Engineer: The target is bacterial peptide deformylase: MKVLTTPHPFLRHTAKPINQLTTKTIREALQMIDTLKQARDPEGVGLAATQVGLDKRIFILLKPDKQATIYINPQIITTSKLTTSQKYPQDQDRPLEGCLSIPRIWGFVDRPYRIKARYQTFNSDQSNPTLTTVTKTLEGFRAIAFQHETDHLNGILFTDHILKQNGTILKETPSGLQPIKPELLLS

The starting nanobody, numbered sequentially along its chain, is: EVQLVESGGGLVQPGGSLRLSCAASGRTFNIYNMGWFRQAPGQEREFVALISRGDGDADYSDSAKGRFTISRDNAKNTVYLQMNSLKPEDTGVYFCAAELGVIAYIRYWGQGTQVTVSS

In silico complex, binder last:
């Protein structure tokens, strides 16, 4: 699949819930996994369906061993008062967000540090997979990733949060990550 | 931006042990997930182990589980790979990797250290 980049208007779409697991939906999820695994410069960890032009509430996260988890109809049930900027008060310790749909752009986003998440999933290795519901408390990097990918399904980019928070947008340069003016950001 | 230097490779007999080290410089070490990958001649580079920043949760490939242990020392800016019960199939160049980011990452590579398991 082709990863859409800013300012493509489909990145602003609100994806539709999945009511049943169809053969087409399974195939699309598998294609998203392949697309994410093949991403280079940057390497991909997460991919939402809207980033590949699919109007479905699906996202994929990869583990370090490249095993994929499929997230369907993800919901954030509760969020902590503790935020990532409070947990990581120094920028050099803060998780850095990037996105396959916004090449060369990075930044720190202040988010709830801990969330209670609910989603559906299926095992793509099974010949007749069925949806199962998972409710799980996530924190740190996992909570950030879940929130980032859920935002994509609502047409929200991580850079939207940075701008609202009066944060810094960083761009890759030959000399490293450098701040840029918000006016240079494609959205 | 980060520079990575591996050491500790060498020739070892089957069933032996080696400890690899990777020293990081340039940026604050604790912001990186740190990992080890390996490449045998004529093969693609494959994942061996990763240790996350923060709490240091470790993940292993199927071939490494139970034999290899990844650890990190943030005070020394160093990641280690303890390799036990080595097999000829473990022969290859072992690369240190540093990963910056959460949902996408910039990956930096070391130059590699040779590990040879042969009688």
């Amino acid at each position: 699949m082709k990863v859409l980049t800013t300012p493509h208007p489909f990145l602003r779409h609100t994806a539709k819930p999945i009511n049943q697991l169809t053969t087409k939906t399974i195939r699309e999820a598998l294609q998203m996994i392949d697309t994410l695994k093949q991403a280079r410069d940057p390497e991909g960890v997460g991919l939402a369906a809207t980033q590949v032009g699919l109007d479905k509430r699906i996202f994929i996260l990869l583990k370090p061993d490249k095993q994929a988890t499929i997230y369907i109809n993800p919901q954030i049930i509760t969020t902590s008062k503790l935020t990532t900027s409070q947990k990581y008060p120094q920028d050099q310790d803060r998780p850095l967000e990037g996105c396959l749909s916004i090449p060369r752009i990075w930044g720190f986003v202040d988010r709830p540090y801990r969330i209670k998440a609910r989603y559906q999933t299926f095992n793509s290795d099974q010949s007749n997979p069925t949806l199962t519901t998972v409710t799980k408390t996530l924190e740190g990097f996992r909570a950030i990733a879940f929130q980032h990918e859920t935002d994509h399904l609502n047409g929200i980019l991580f850079t939207d949060h940075i701008l609202k928070q009066n944060g810094t947008i960083l761009k890759e340069t030959p000399s490293g990550l450098q701040p840029i003016k918000p006016e240079l950001l494609l959205s | 931006e980060v520079q990575l230097v591996e050491s500790g490779g060498g020739l070892v007999q089957p069933g032996g042990s080696l400890r690899l080290s990777c020293a990081a410089s340039g940026r604050t070490f604790n912001i990186y997930n740190m990992g080890w990958f390996r490449q045998a001649p004529g093969q693609e580079r494959e994942f061996v182990a990763l240790i996350s920043r923060g709490d240091g949760d470790a993940d292993y490939s199927d071939s490494a589980k139970g034999r290899f242990t990844i650890s990190r020392d943030n005070a020394k800016n160093t990641v280690y790979l303890q390799m036990n019960s080595l097999k000829p199939e473990d022969t290859g160049v072992y690369f240190c990797a540093a990963e910056l980011g959460v949902i996408a990452y910039i990956r930096y590579w070391g130059q590699g250290t040779q590990v040879t398991v042969s009688s």

Analyst: Every structure and outcome here comes from a computer prediction, and none is confirmed by experiment.

Engineer: The first design combines p.Thr28Arg, p.Ile31Trp and p.Arg107Thr. Binder Thr28 grazes target Gln92, Ile31 rests against it, and Arg107 forms a salt bridge with target Glu43. Does it gain or lose affinity?

Analyst: Neither, by prediction, so the baseline stays. Trp31 reaches target Leu96, Phe108, Leu170 and Leu177, Arg28 finds no steady partner, and Thr107 only hydrogen-bonds to Glu43. Added hydrophobic contact may offset the lost charge pair.

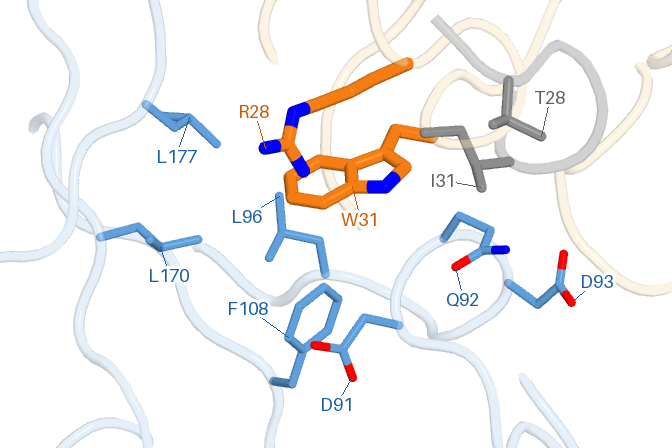
p.Ile31Trp and p.Thr28Arg near target Gln92, Leu96 and Phe108, with old side chains gray, new ones orange and target residues blue. Each close-up shows one of several predicted models, with close polar atoms joined by dashes; the text follows the consensus of the predictions, so the two can differ.

Engineer: What happens to binding with p.Gly54Pro? That CDR2 glycine has no stable target contact.

Analyst: Binding is predicted to improve, making this the baseline. Pro54 sits against target Tyr88 and Phe141. Its ring probably supplies nonpolar surface for these aromatics and may stiffen the loop.

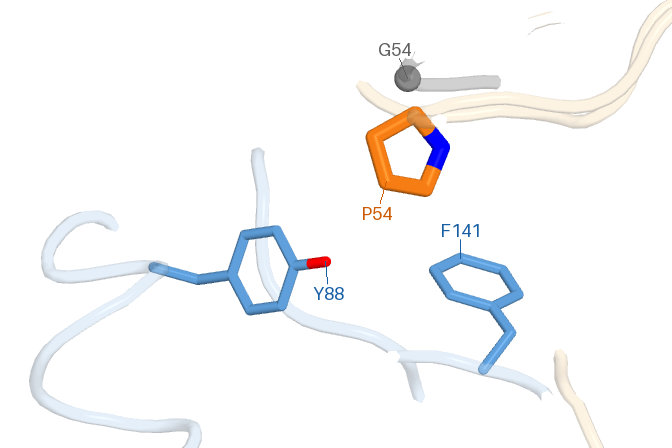
p.Gly54Pro with target Tyr88 and Phe141.

Engineer: Binder Leu50 touches target Pro64, Ile106 touches Trp106, Glu172 and Leu177, and Arg107 pairs with Glu43. Do p.Leu50Phe, p.Ile106Lys and p.Arg107His together enhance binding?

Analyst: No, they sharply reduce predicted binding. Phe50 loses Pro64, and His107 trades the salt bridge for a hydrogen bond. Lys106 pairs with target Asp41 and Glu172 but leaves Trp106 and Leu177. The new charge pairs apparently cannot cover the losses, though no single mutation can be blamed.

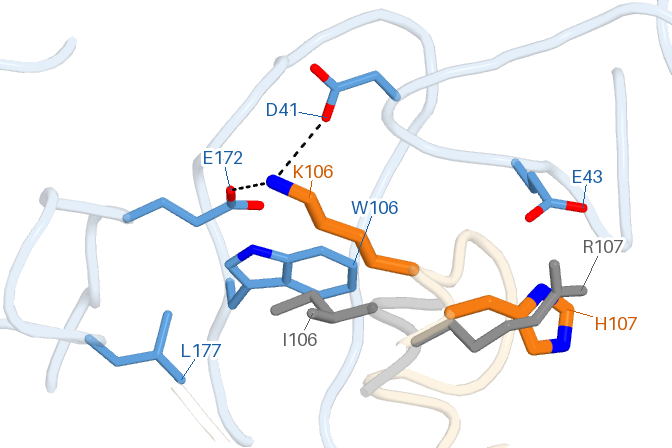
p.Ile106Lys and p.Arg107His with target Asp41, Glu43, Trp106 and Glu172.

Engineer: In CDR3, Tyr105 lies against target Glu43 and Val45, with a backbone hydrogen bond to Glu43. Where does p.Tyr105Gly land relative to the baseline?

Analyst: Far below it, with no reliable pose predicted. Glycine removes the ring and frees the backbone, which may unsettle this stretch of the loop.

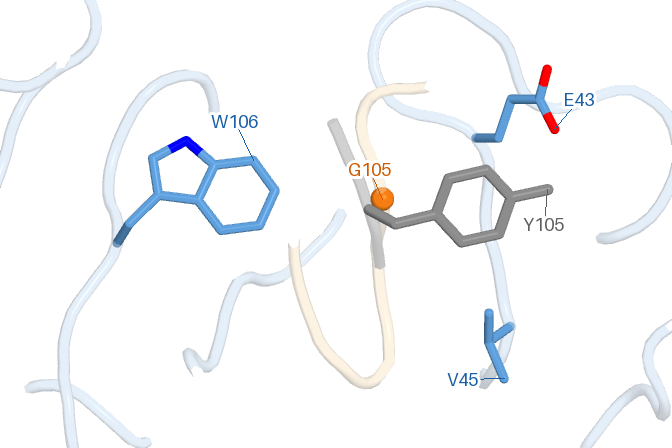
p.Tyr105Gly with target Glu43, Val45 and Trp106.

Engineer: Binder Gly101 just brushes target Leu96, Trp106 and Phe141. Is p.Gly101Phe bad news for binding?

Analyst: Yes, predicted binding suffers badly, and the binder cannot be placed with confidence. There may be no room for a ring, or the loop may need glycine's flexibility.

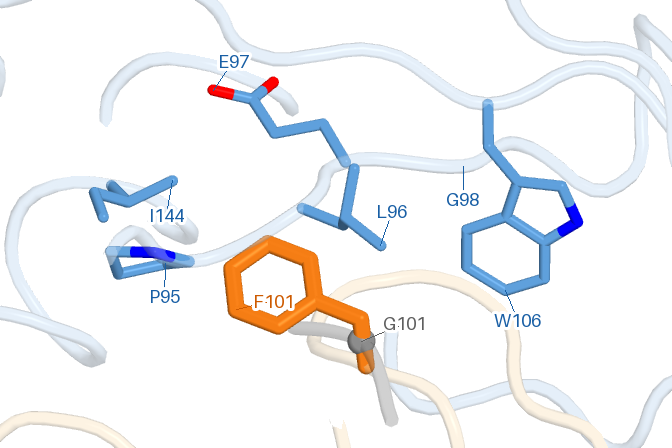
p.Gly101Phe with target Leu96, Trp106 and Ile144.

Engineer: Next door, Leu100 leans on target Leu96. Is the effect of p.Leu100Thr on affinity positive, negative or null?

Analyst: Positive in the prediction, and it becomes the baseline. Thr100 only skims the target, but binder Asn30 now hydrogen-bonds to the backbone of target Asp91 and Arg94 and meets Phe108. Despite some lost contacts elsewhere, the smaller residue may let CDR1 settle better.

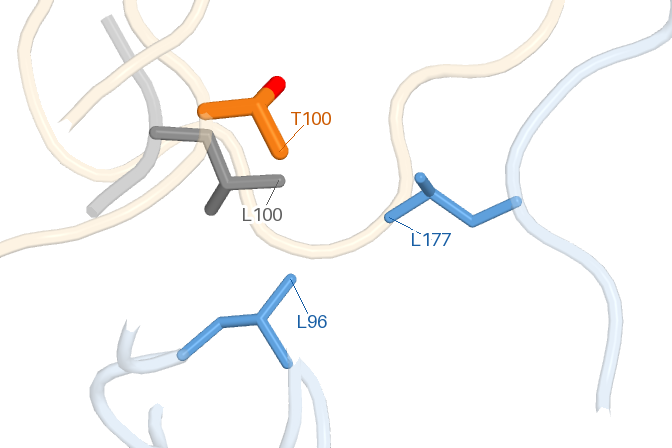
p.Leu100Thr with target Leu96 and Leu177.

Engineer: Take p.Tyr32Phe, p.Val102Ile and p.Tyr105Ser together. Binder Tyr32 touches target Phe141, Val102 touches Pro95, Glu97 and Phe141, and Tyr105 covers Glu43 and Val45. Is affinity gained or lost?

Analyst: The predicted loss is large. The pose shifts, Phe32 loses its contact, and binder Asn30 loses those backbone bonds. Ile102 reaches target Ile144, while Ser105 keeps only its backbone bond to Glu43. The missing ring is a plausible cause, but is not isolated here.

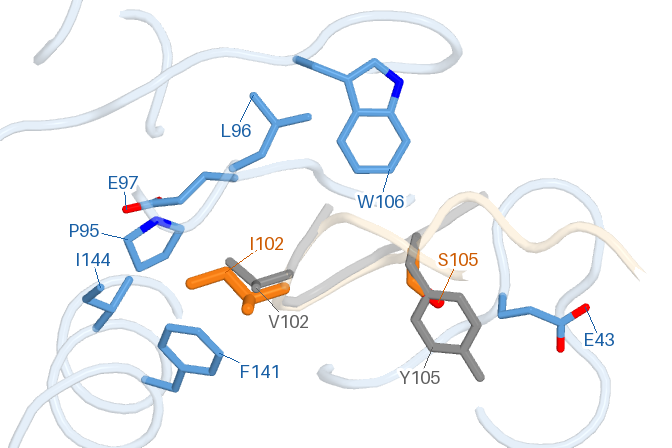
p.Val102Ile and p.Tyr105Ser with target Glu43, Pro95, Phe141 and Ile144.

Engineer: What happens with p.Val102Ile alone? The valine also bonds backbone to backbone with target Leu96 and Gly98.

Analyst: Predicted binding deteriorates. Ile102 gains target Ile144, but the Gly98 bond disappears and binder Ile103 loses its own contact with Ile144. The extra carbon may nudge the loop.

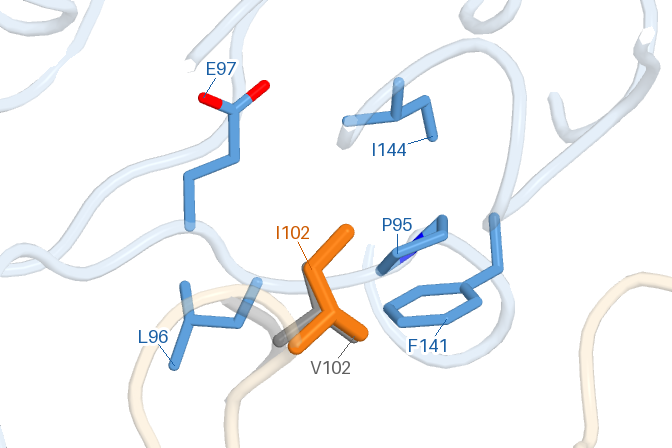
p.Val102Ile with target Pro95, Leu96, Phe141 and Ile144.

Engineer: Does p.Tyr32Phe alone, at the binder's contact with target Phe141, enhance binding?

Analyst: No, predicted binding is essentially unaltered, and the baseline stays. Phe32 still meets Phe141, suggesting the hydroxyl contributes little.

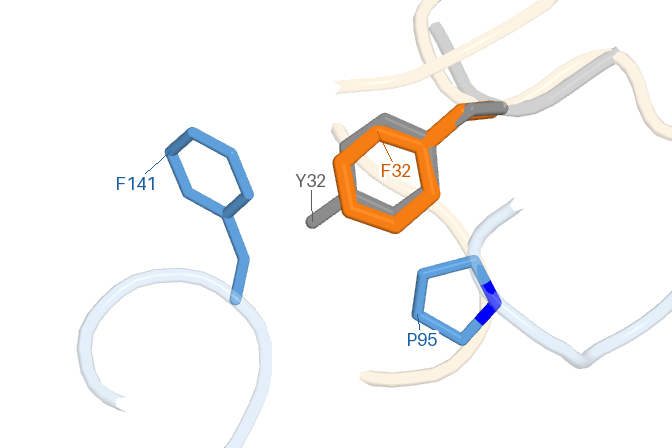
p.Tyr32Phe with target Pro95 and Phe141.

Engineer: Ser52 in CDR2 has no lasting contact with the target. Where does p.Ser52Glu land?

Analyst: Far below the baseline in the prediction. Glu52 reaches target Pro64, but the binder shifts and its Asn30 loses the backbone bonds. Proline offers the carboxylate no partner, so the longer, charged side chain may be hard to accommodate.

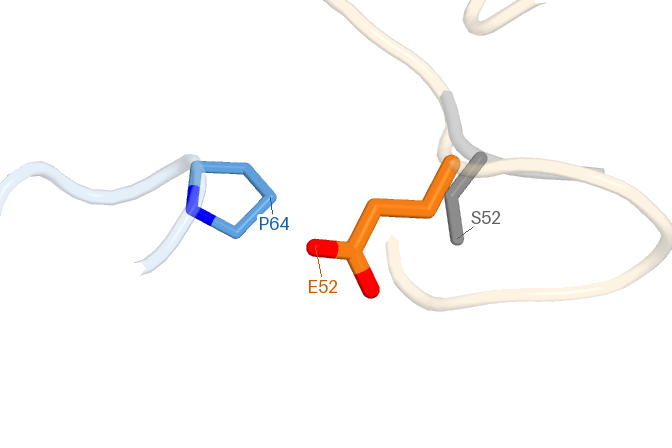
p.Ser52Glu with target Pro64, the old binder overlaid on the new pose.

Engineer: Binder Asp59 already touches target Pro64. Is p.Asp59Phe bad news?

Analyst: Yes, binding is expected to suffer. Phe59 contacts target Pro64 and Asp65, but the pose moves and binder Asn30 again loses its hold. Fitting the ring here may cost contacts elsewhere.

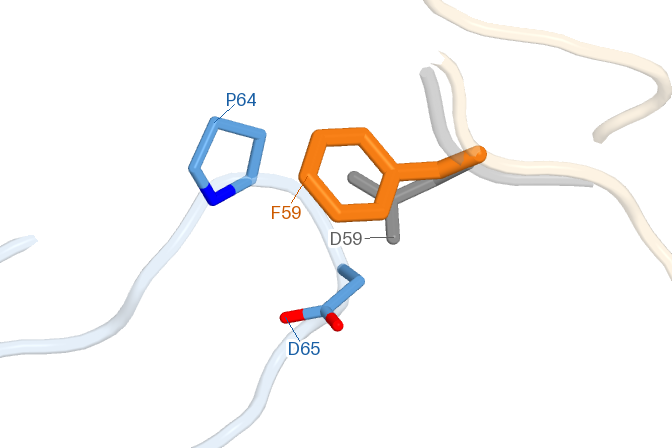
p.Asp59Phe with target Pro64 and Asp65, the old binder overlaid on the new pose.

Engineer: What sign does the effect of p.Tyr105Arg take, replacing the ring beside target Glu43 and Val45?

Analyst: Strongly negative, as modelled. Arg105 keeps those contacts and adds a salt bridge to Glu43, but sits near the like charge of target Lys66, and binder Asn30 loses its backbone bonds. Repulsion may contribute, though the missing ring better fits the glycine and serine designs too.

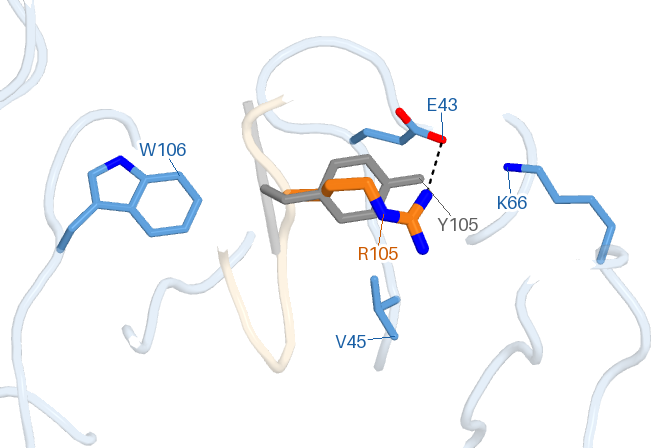
p.Tyr105Arg with target Glu43, Val45 and Lys66.

Engineer: Binder Arg53 hydrogen-bonds to the backbone of target Gln92 and forms a salt bridge with Asp93. Does p.Arg53Trp gain or lose affinity?

Analyst: It loses predicted affinity. Trp53 lies against Asp93 but makes neither bond. This acidic loop probably prefers a positive partner to an aromatic one.

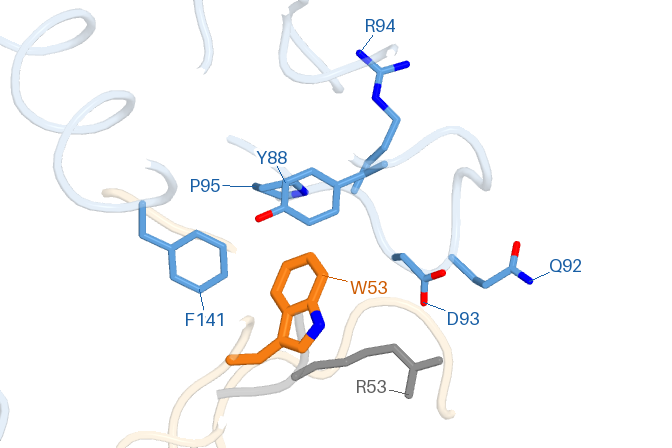
p.Arg53Trp with target Tyr88, Gln92 and Asp93.

Engineer: What happens with p.Tyr32Phe, p.Asp57Asn and p.Tyr105Phe together? Binder Tyr32 meets target Phe141, Asp57 has no steady partner, and Tyr105 lies on Glu43 and Val45.

Analyst: Predicted binding improves, and all three enter the baseline. Phe105 keeps the tyrosine's contacts, Phe32 only grazes the target, and Asn57 stays unengaged. Binder Arg27 gains target Ser175, and Arg107 gains a salt bridge with Glu43. The mutated residues' own contacts don't explain the improvement, and none can take sole credit.

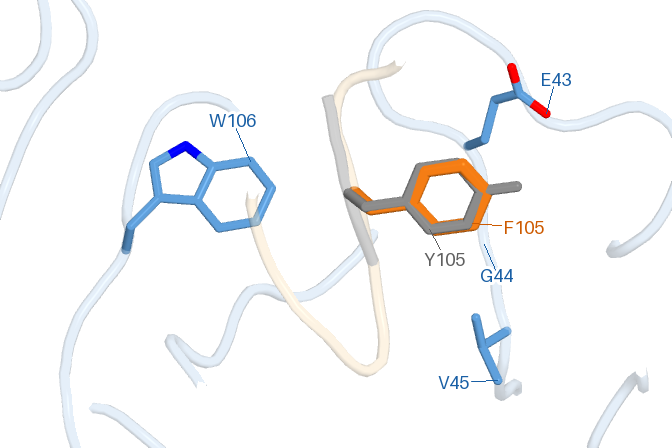
p.Tyr105Phe with target Glu43, Val45 and Trp106.

Engineer: On this baseline, binder Val102 still touches target Pro95, Glu97 and Phe141 and bonds to Leu96 and Gly98. Does p.Val102Ile enhance binding here?

Analyst: No, predicted binding is about level, so valine stays. Ile102 again takes over target Ile144 from binder Ile103, but now the Gly98 bond survives. That may be why it costs less than before.

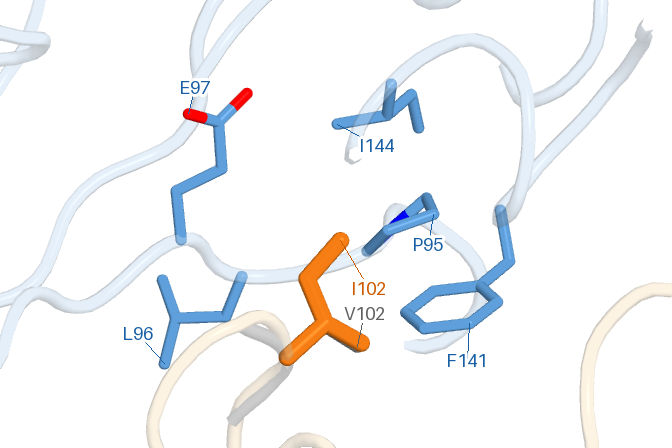
p.Val102Ile with target Pro95, Leu96, Phe141 and Ile144.

Engineer: Which design is best overall?

Analyst: The one carrying p.Tyr32Phe, p.Gly54Pro, p.Asp57Asn, p.Leu100Thr and p.Tyr105Phe. It has a confident modelled interface and far better predicted binding than the start.

Its sequence is: EVQLVESGGGLVQPGGSLRLSCAASGRTFNIFNMGWFRQAPGQEREFVALISRPDGNADYSDSAKGRFTISRDNAKNTVYLQMNSLKPEDTGVYFCAAETGVIAFIRYWGQGTQVTVSS

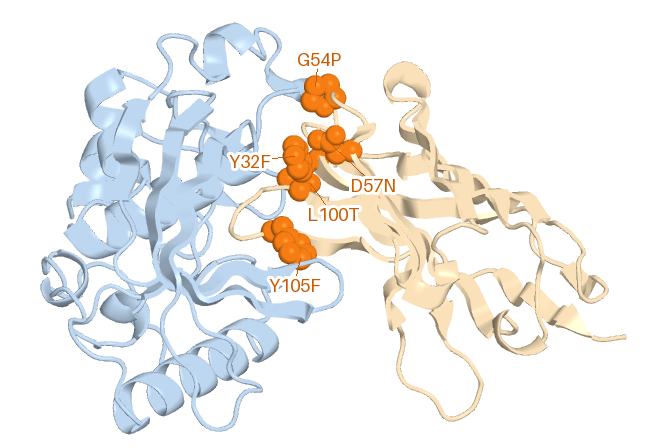
The final complex, with the target pale blue, the binder pale orange and side chains that differ from the start as orange spheres.

Engineer: What does this target want from a binder?

Analyst: The predictions favor a CDR3 whose backbone pairs with the target's: binder Val102 with Leu96 and Gly98, Ile103 with Val45 and Gly46, and Phe105 with Glu43. They favor glycine at binder position 101, threonine over leucine at 100, a compact hydrophobic residue at 102 and an aromatic ring at 105.

Around that core, the favored design sets binder Pro54 against target Tyr88, Ile106 against Trp106, and Arg53 and Arg107 opposite Asp93 and Glu43. Binder Asn30, never mutated, grips the backbone of target Asp91 and Arg94, a hold several weaker designs lose.

The predictions argue against bulky or long replacements at binder positions 52, 59 and 101, against removing the ring at 105 or the charge at 53, and against adding a local contact at the expense of the overall fit.